# Fitting a minibinder to a bacterial prolyl isomerase

The site on this bacterial peptidyl-prolyl cis-trans isomerase mixes greasy, largely aromatic side chains with charged and amide groups. A binder must cover the nonpolar surface without stripping water from polar groups and leaving them unpartnered. All structures and binding outcomes described here were computed, not measured.

Target sequence: MLKQLVLTTGALLLSTSLLAAENPKVLLTTSLGEVEIELAADKAPISTQNFLKYVDSGFYNGTQFHRVIPGFMVQGGGFDADMRQKDTNAPIKNEADNGLHNVRGTLAMARTQVRDSATSQFFINHKDNAFLDHSSRDFGYAVFGKVTRGMDVVDKIAQVPTGNRGMHQNVPREPVLIIDAKRL

Starting binder sequence: MEEFIKFLMEMAKNNDFDPEEIREGAEKAVERLEEKGIDDPTGDDFMLEFLKNPKHRKEFLKFLE

The two are predicted to dock like this:
């Protein structure tokens, strides 16, 4: 009887745990330290699933933060250490109208001048960049997550020496690698 | 204010952007903020005004491509 009660209670607790969902979290292990990210799956479901697809396939491993501008943002997830652009999945719909703001510590999708052109590249806002937010003037840049731990690492990335590399500007002189990206 | 002008000038060093055009655009942004009665503009206030010029906005957003 006591053993049956324990099993029944245990099954109920497991059931409630399976029903309790939290926002996905990703750990970026960079050459300068760890950055923990919480993804806004409810407000940016398309961008979140797109990002997680790249994470789960190992796409981000060995890419770098190839554009670093202190007081603005750090951008990565598209180029390897040799500045070769990796082949991506199809572009996604822009979710910049989701009510999230480009404030310090948030992640947003990089893209071309075409609204719905984001693929793998993302940036971390180094300061508040409200001019990137959705408005009637510009559709803006889709915020899909935030740094929850390791903003000091982001600050280190932002301060590395940079220079030009071919046609690319503001490239870290020593690559800041994404060694690994994984779900927590 | 001075920090924002310095930031824009540093960005211009790495691009084919004319420093005098940047200064002129920054000065116009300051004038517009003063006309609006904004006494202590934030970095966001300044950048929003500066990037109202479509040429400046187009060039600046290339950094996110």
């Amino acid at each position: 009887m006591l053993k049956q009660l324990v099993l029944t209670t245990g099954a109920l607790l497991l059931s409630t745990s399976l029903l309790a969902a939290e926002n996905p979290k990703v750990l970026l292990t960079t050459s300068l330290g760890e950055v923990e990210i919480e993804l806004a799956a409810d407000k940016a479901p398309i961008s979140t699933q797109n990002f997680l697809k790249y994470v789960d396939s190992g796409f981000y491993n060995g890419t770098q933060f190839h554009r670093v501008i202190p007081g603005f943002m750090v951008q990565g997830g598209g180029f390897d250490a040799d500045m070769r652009q990796k082949d991506t999945n199809a572009p996604i719909k822009n979710e910049a109208d989701n009510g999230l703001h480009n404030v310090r510590g948030t992640l947003a999708m990089a893209r071309t001048q075409v609204r719905d052109s984001a693929t793998s590249q993302f940036f971390i806002n180094h300061k508040d960049n409200a001019f990137l937010d959705h408005s009637s003037r510009d559709f803006g840049y889709a915020v899909f997550g935030k740094v929850t731990r390791g903003m000091d690492v982001v600050d280190k990335i932002a301060q590395v020496p940079t220079g030009n590399r071919g046609m690319h500007q503001n490239v870290p002189r020593e690559p800041v690698l994404i060694i690994d990206a994984k779900r927590l | 204010m001075e920090e924002f002008i310095k930031f824009l000038m540093e960005m211009a060093k790495n691009n084919d952007f004319d420093p005098e055009e940047i200064r002129e655009g920054a000065e116009k942004a300051v004038e517009r903020l003063e006309e609006k009665g904004i006494d202590d503009p934030t970095g966001d206030d300044f950048m929003l005004e500066f990037l109202k010029n479509p040429k400046h906005r187009k060039e600046f957003l290339k950094f996110l491509e």

The 65-residue minibinder met the target through helices 1, 3 and 4 and its C-terminal residue. Each design was made from the running best and compared with it.

## Leu61 to Phe and Phe63 to Gln

In binder helix 4, Leu61 touched target Tyr141, while Phe63 lay against target Arg67 and Ile69. The double mutation was predicted to lower affinity and was dropped. Phe61 added contacts with target Leu132 and Asp138, but Gln63 kept only a backbone hydrogen bond to Arg67. Either mutation could have been responsible.

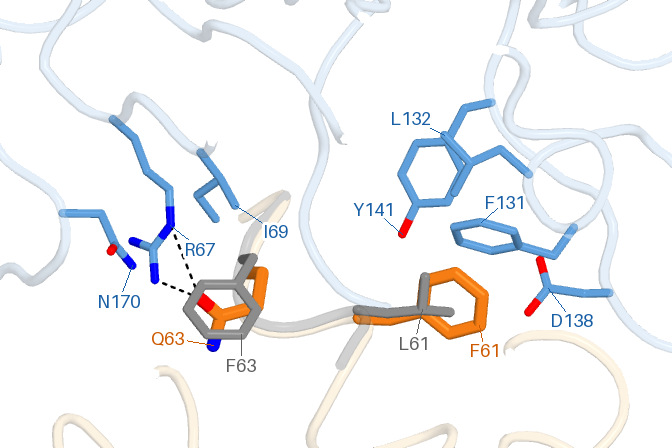
Leu61 to Phe and Phe63 to Gln, with old side chains gray, new ones orange, and target residues including Arg67, Ile69 and Tyr141 blue. Each close-up shows one of several predicted models, with close polar atoms joined by dashes; the description keeps to bonds found in a majority of the models.

## Met1 to Pro and Phe63 to Val

The binder's Met1 had no lasting target contact, whereas Phe63 rested on target Arg67 and Ile69. Following these mutations, the modelled complex was far more stable, and this design became the running best. Pro1 made no contact, and Val63 kept just the backbone bond to Arg67. Elsewhere, binder Asn15 gained a hydrogen bond to target Asn170 and binder Leu61 reached target Phe131, although backbone bonds to target Gln169 and Arg111 disappeared. A smaller side chain may have let the binder settle differently, but neither mutation was tested alone.

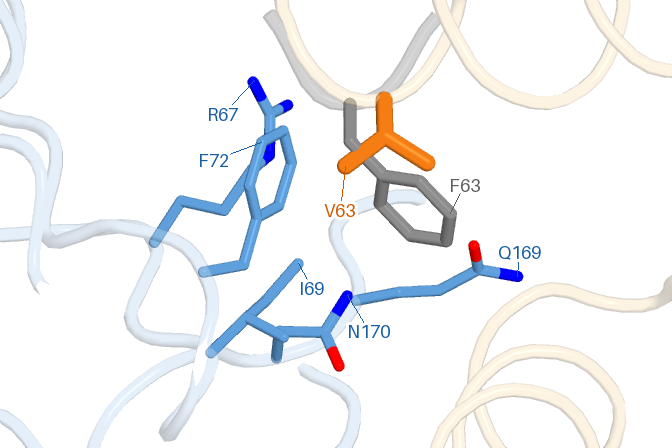
Phe63 to Val beside target Arg67, Ile69 and Phe72.

## Leu61 to Phe

Binder Leu61 now touched target Phe131 and Tyr141. Modelling suggested that, with phenylalanine there, the binder lost a great deal of affinity, so leucine stayed. The ring added target Leu132, but binder Arg57 lost its hydrogen bond to the Phe131 backbone, and helix 3 lost some packing. The extra bulk probably displaced its neighbours.

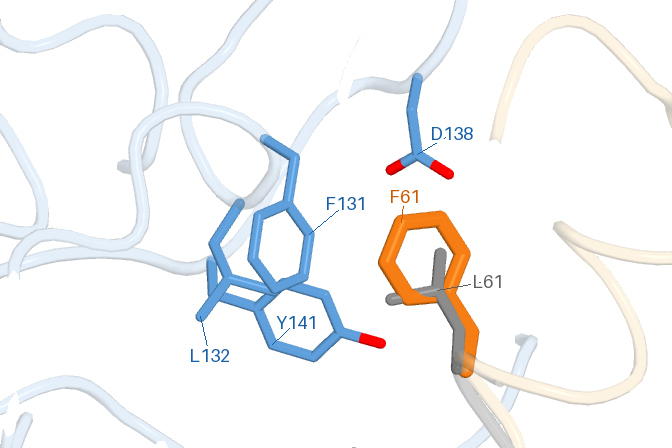
Leu61 to Phe among target Phe131, Leu132, Asp138 and Tyr141.

## Glu10 to Gln and Asn14 to Lys

In binder helix 1, Glu10 had no regular partner, and Asn14 only grazed target Asn164, Gln169 and Asn170. With both mutations, binding was expected to stay about level with the running best, which was retained. Lys14 formed a hydrogen bond to target Thr162, perhaps worth little because water competes for such polar groups.

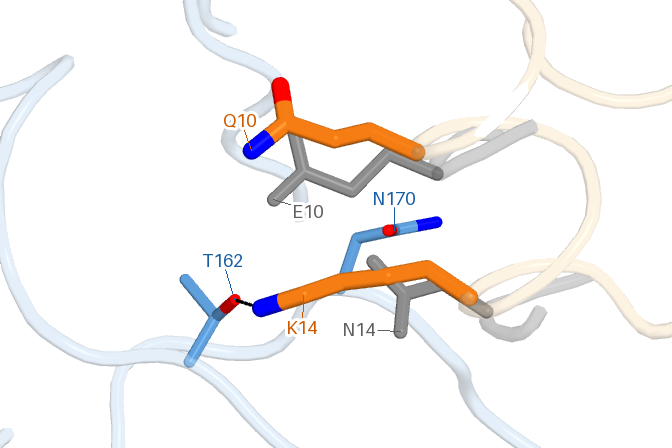
Glu10 to Gln and Asn14 to Lys, with target Thr162 and Asn170.

## Asn14 to Lys and Asn15 to Leu

Next to the loosely engaged Asn14, binder Asn15 was hydrogen-bonded to target Asn170. This variant was predicted to be strongly affinity-lowering and was discarded. Both new side chains merely brushed the target, and binder Asp44 lost its bond to the backbone of target Ala130. Lys14 had been tolerated in the previous design, so suspicion fell on Leu15, whose side chain cannot form hydrogen bonds.

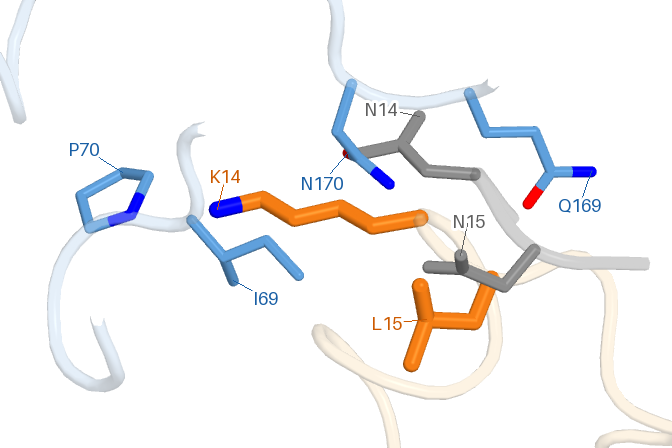
Asn14 to Lys and Asn15 to Leu near target Ile69, Pro70, Gln169 and Asn170.

## Asn14 to Tyr and Glu65 to Thr

Binder Asn14 skimmed the surface, while the terminal Glu65 touched target Thr112 and hydrogen-bonded to target Gln113 and, through its backbone, Arg67. After these mutations, the computed complex was much less stable, and neither was kept. Tyr14 engaged target Gln169 and Asn170, but binder Asn15 lost its bond, and Thr65 held only Thr112. Disrupted polar contacts at either end could explain the loss.

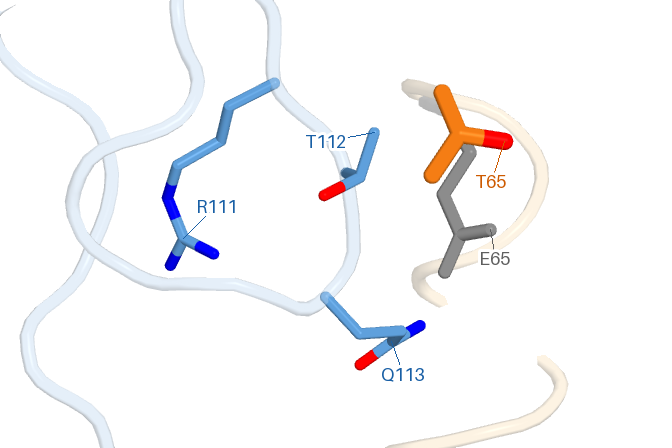
Glu65 to Thr beside target Arg111, Thr112 and Gln113.

## Met47 to Leu

Met47, in binder helix 3, leaned on target Phe131. Modelling indicated that the mutation cost the binder much of its affinity, so methionine remained. Leu47 still touched Phe131, but binder Asp44 lost its contacts with target Asp128 and Ala130. Branched leucine may have shifted the helix where flexible methionine could adapt.

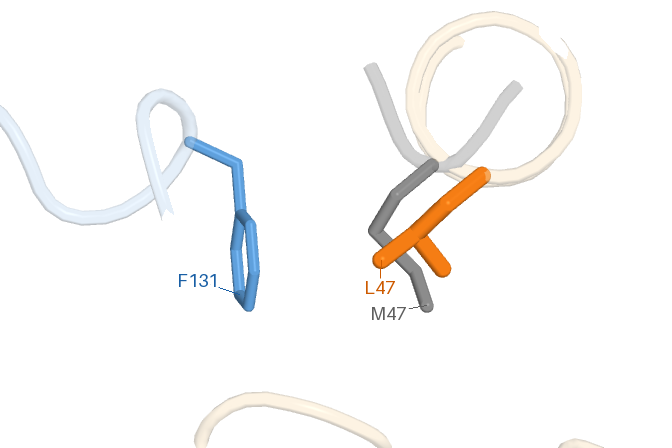
Met47 to Leu against target Phe131.

## Val63 to Met

Binder Val63 engaged target Arg67 through its backbone alone. With methionine in its place, binding was expected to roughly match the running best, and valine was retained. Met63 kept that bond and also reached target Phe72. Immobilizing a long, flexible side chain may have offset the added contact.

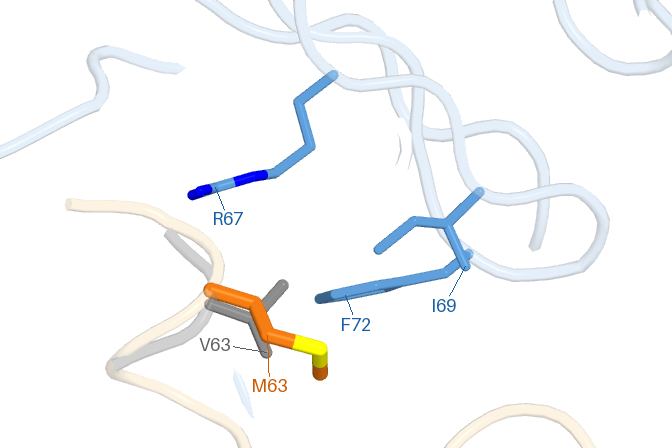
Val63 to Met near target Arg67, Ile69 and Phe72.

## Leu64 to Gln

Binder Leu64 sat in a pocket formed by target Phe72, Met73, Phe123, Leu132 and Tyr141. The glutamine variant was predicted to lower affinity sharply and was rejected. It could not be placed reliably on the target, so its contacts were unknown. Burying an amide among nonpolar groups would plausibly cost hydration with little in return.

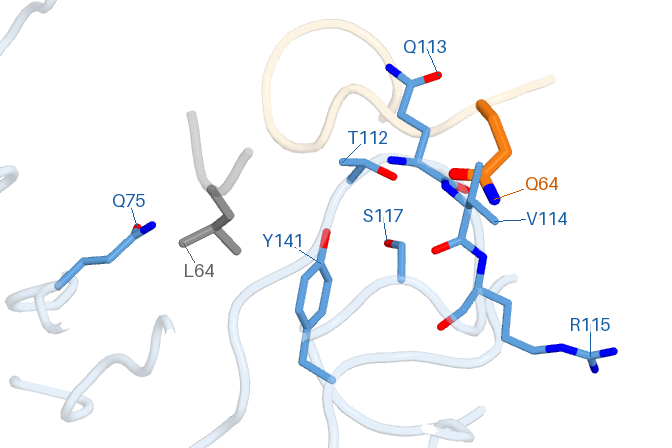
Leu64 to Gln, laid onto the earlier design's pose, with target residues including Gln75, Thr112 and Tyr141.

## Phe60 to Leu

Binder Phe60, in helix 4, bridged target Phe72 and Phe131. Following the mutation, the modelled complex was less stable, and phenylalanine stayed. Leu60 touched only Phe131, suggesting that a smaller, nonaromatic side chain filled the space between the target's rings less well.

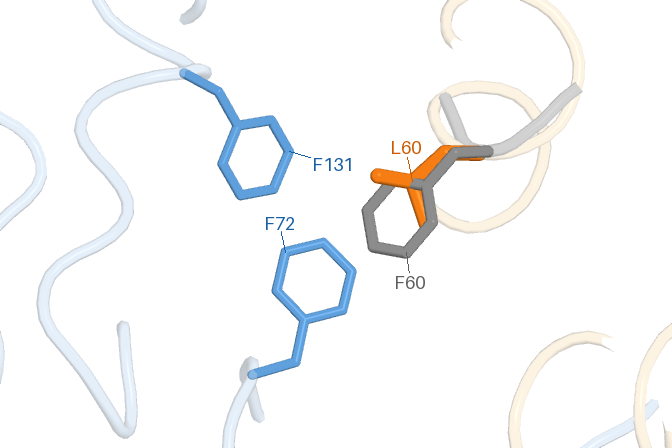
Phe60 to Leu with target Phe72 and Phe131.

## Phe7 to Met and Glu65 to Gln

Phe7, in binder helix 1, covered target Ile69, Gly71 and Phe72, while Glu65 engaged target Arg67, Thr112 and Gln113. Modelling suggested a large loss of affinity, and the pair was set aside. The binder's placement was too uncertain for contacts to be assigned. Removing the ring, the negative charge or both may have mattered.

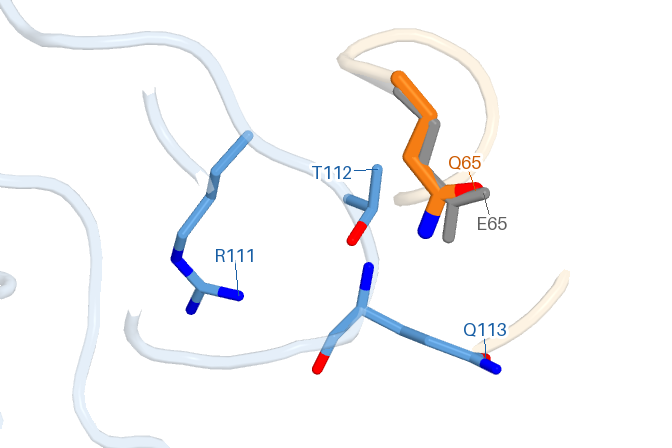
Glu65 to Gln with target Arg111, Thr112 and Gln113.

## Phe4 to Met and Glu10 to Gln

Neither Phe4 nor Glu10, in binder helix 1, touched the target consistently. Once both were mutated, binding was expected to increase, and this design became the running best. Met4 made glancing contact with target Lys127, Gln10 made none, and binder Glu65 lost a hydrogen bond to target Gln113. These contacts did not explain the gain, and neither mutation could be credited alone.

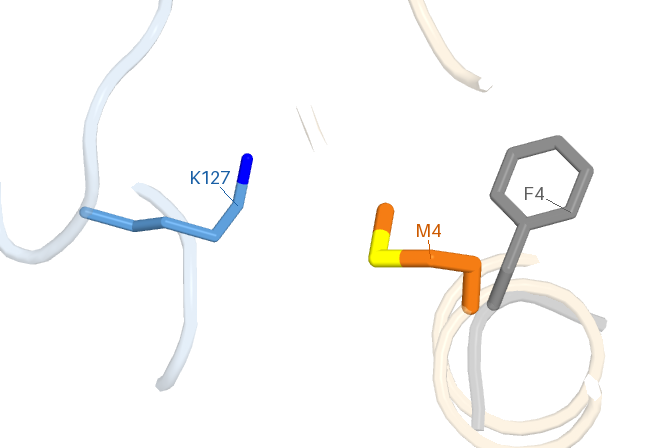
Phe4 to Met near target Lys127.

## Leu51 to Gly and Leu64 to Phe

Leu51, in binder helix 3, lay against target Phe131, and Leu64 occupied the nonpolar pocket. This variant was predicted to reduce affinity greatly and was not carried forward. Gly51 lost Phe131 and only grazed target Arg137, while Phe64 touched the same pocket residues as leucine. Glycine removes packing and tends to destabilize helices, and phenylalanine may have crowded the pocket, but their effects could not be separated.

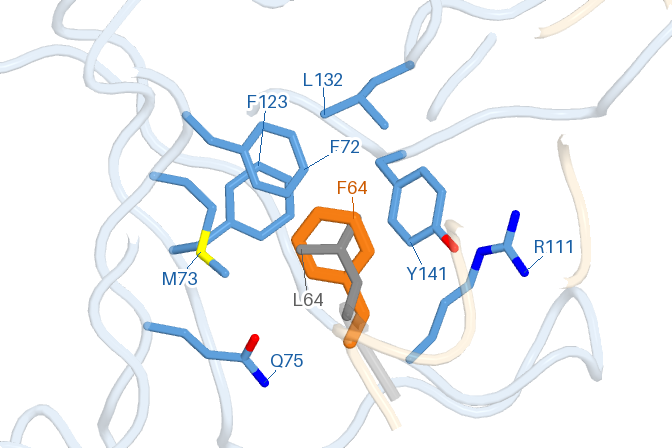
Leu64 to Phe among target Phe72, Met73, Phe123, Leu132 and Tyr141.

## Phe60 to Trp

Binder Phe60 still spanned target Phe72 and Phe131. With tryptophan there, the computed complex was far less stable, so the running best stood. Trp60 reached both rings, but binder Phe7 lost contact with Phe72. Together with the leucine result, this suggested a space sized for phenylalanine.

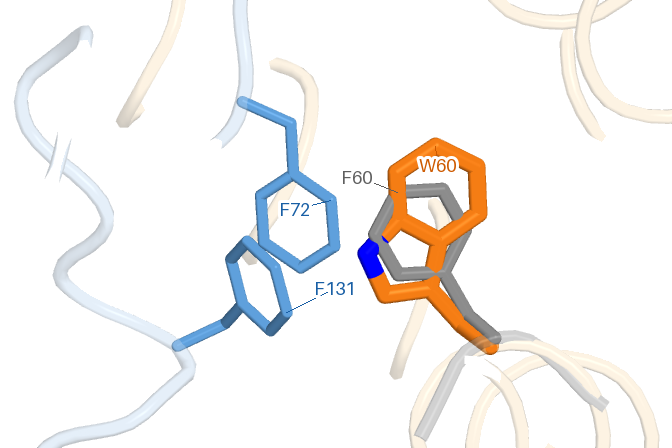
Phe60 to Trp with target Phe72 and Phe131.

## Leu51 to Tyr and Leu64 to Ile

These binder leucines contacted target Phe131 and the nonpolar pocket, respectively. Modelling suggested that the binder lost much of its affinity when both were mutated, and the leucines were kept. No dependable bound arrangement emerged. Tyrosine's bulk or isoleucine's branching near the backbone might have spoiled the fit.

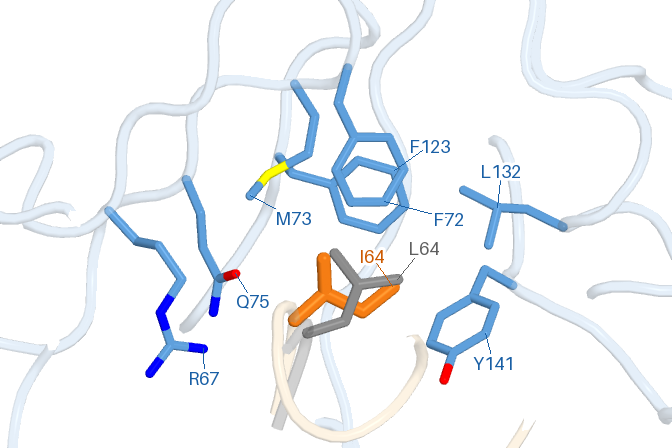
Leu64 to Ile with target residues including Phe72, Met73, Phe123 and Leu132.

## Arg57 to Tyr

Arg57, in binder helix 4, formed a salt bridge with target Asp138 and a hydrogen bond to the backbone of target Phe131. With tyrosine substituted, binding was expected to increase, making this the running best. Tyr57 gave up both interactions and lay against target Arg137 and Asp138, while the backbone of binder Leu51 gained a hydrogen bond to Arg137. A neutral ring may have suited this spot better than a positive charge near the target's own arginine.

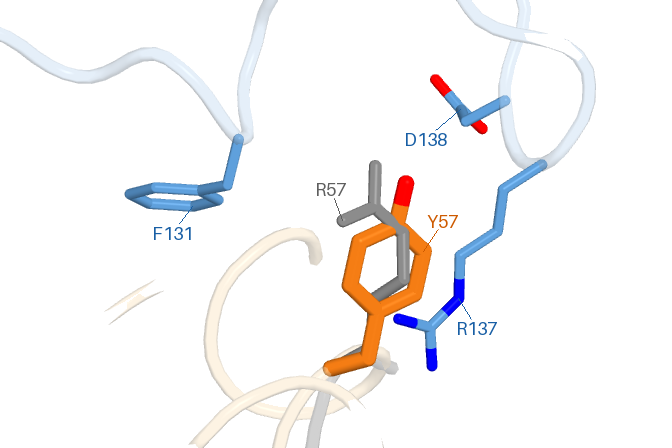
Arg57 to Tyr beside target Phe131, Arg137 and Asp138.

## What this target wants from a binder

The overall best design carried Met1 to Pro, Phe4 to Met, Glu10 to Gln, Arg57 to Tyr and Phe63 to Val, and was predicted to bind far better than the start, with a confidently modelled interface.

Final binder sequence: PEEMIKFLMQMAKNNDFDPEEIREGAEKAVERLEEKGIDDPTGDDFMLEFLKNPKHYKEFLKVLE

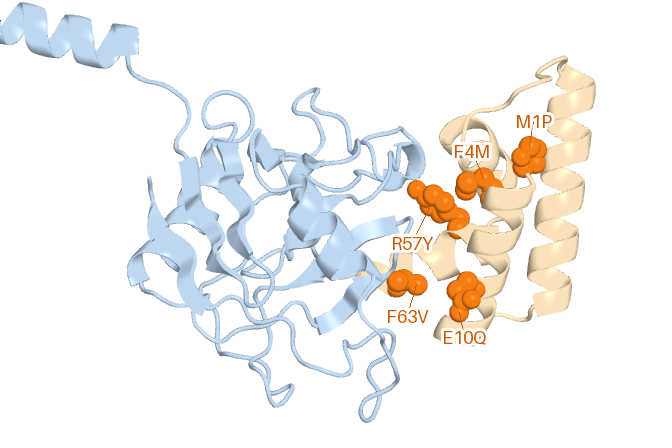
The whole final complex, with the target pale blue, the binder pale orange and side chains that differ from the start as orange spheres.

The predictions favored a closely fitted nonpolar core: binder Leu64 in the pocket lined by target Phe72, Met73, Phe123, Leu132 and Tyr141, and binder Met47, Leu48, Leu51, Phe60 and Leu61 around target Phe131. Single mutations supported flexible methionine at 47, phenylalanine at 60 and leucine at 61 and 64. Binder Phe7 and Met11 extended this cover toward target Ile69, though neither was tested alone.

Around that core, the predictions favored tyrosine at binder position 57, against target Arg137 and Asp138, and accepted valine or methionine at 63, whose backbone bonded to target Arg67. They also favored keeping the binder's polar Asn15 and acidic Glu65, on evidence from paired mutations only.

The changes they disfavored most clearly were a polar side chain at 64, an aromatic ring at 61, branching at 47, and a smaller or larger residue at 60. Here a hydrophobic side chain also needed the appropriate shape, and an added contact was of little use when it unsettled its neighbours.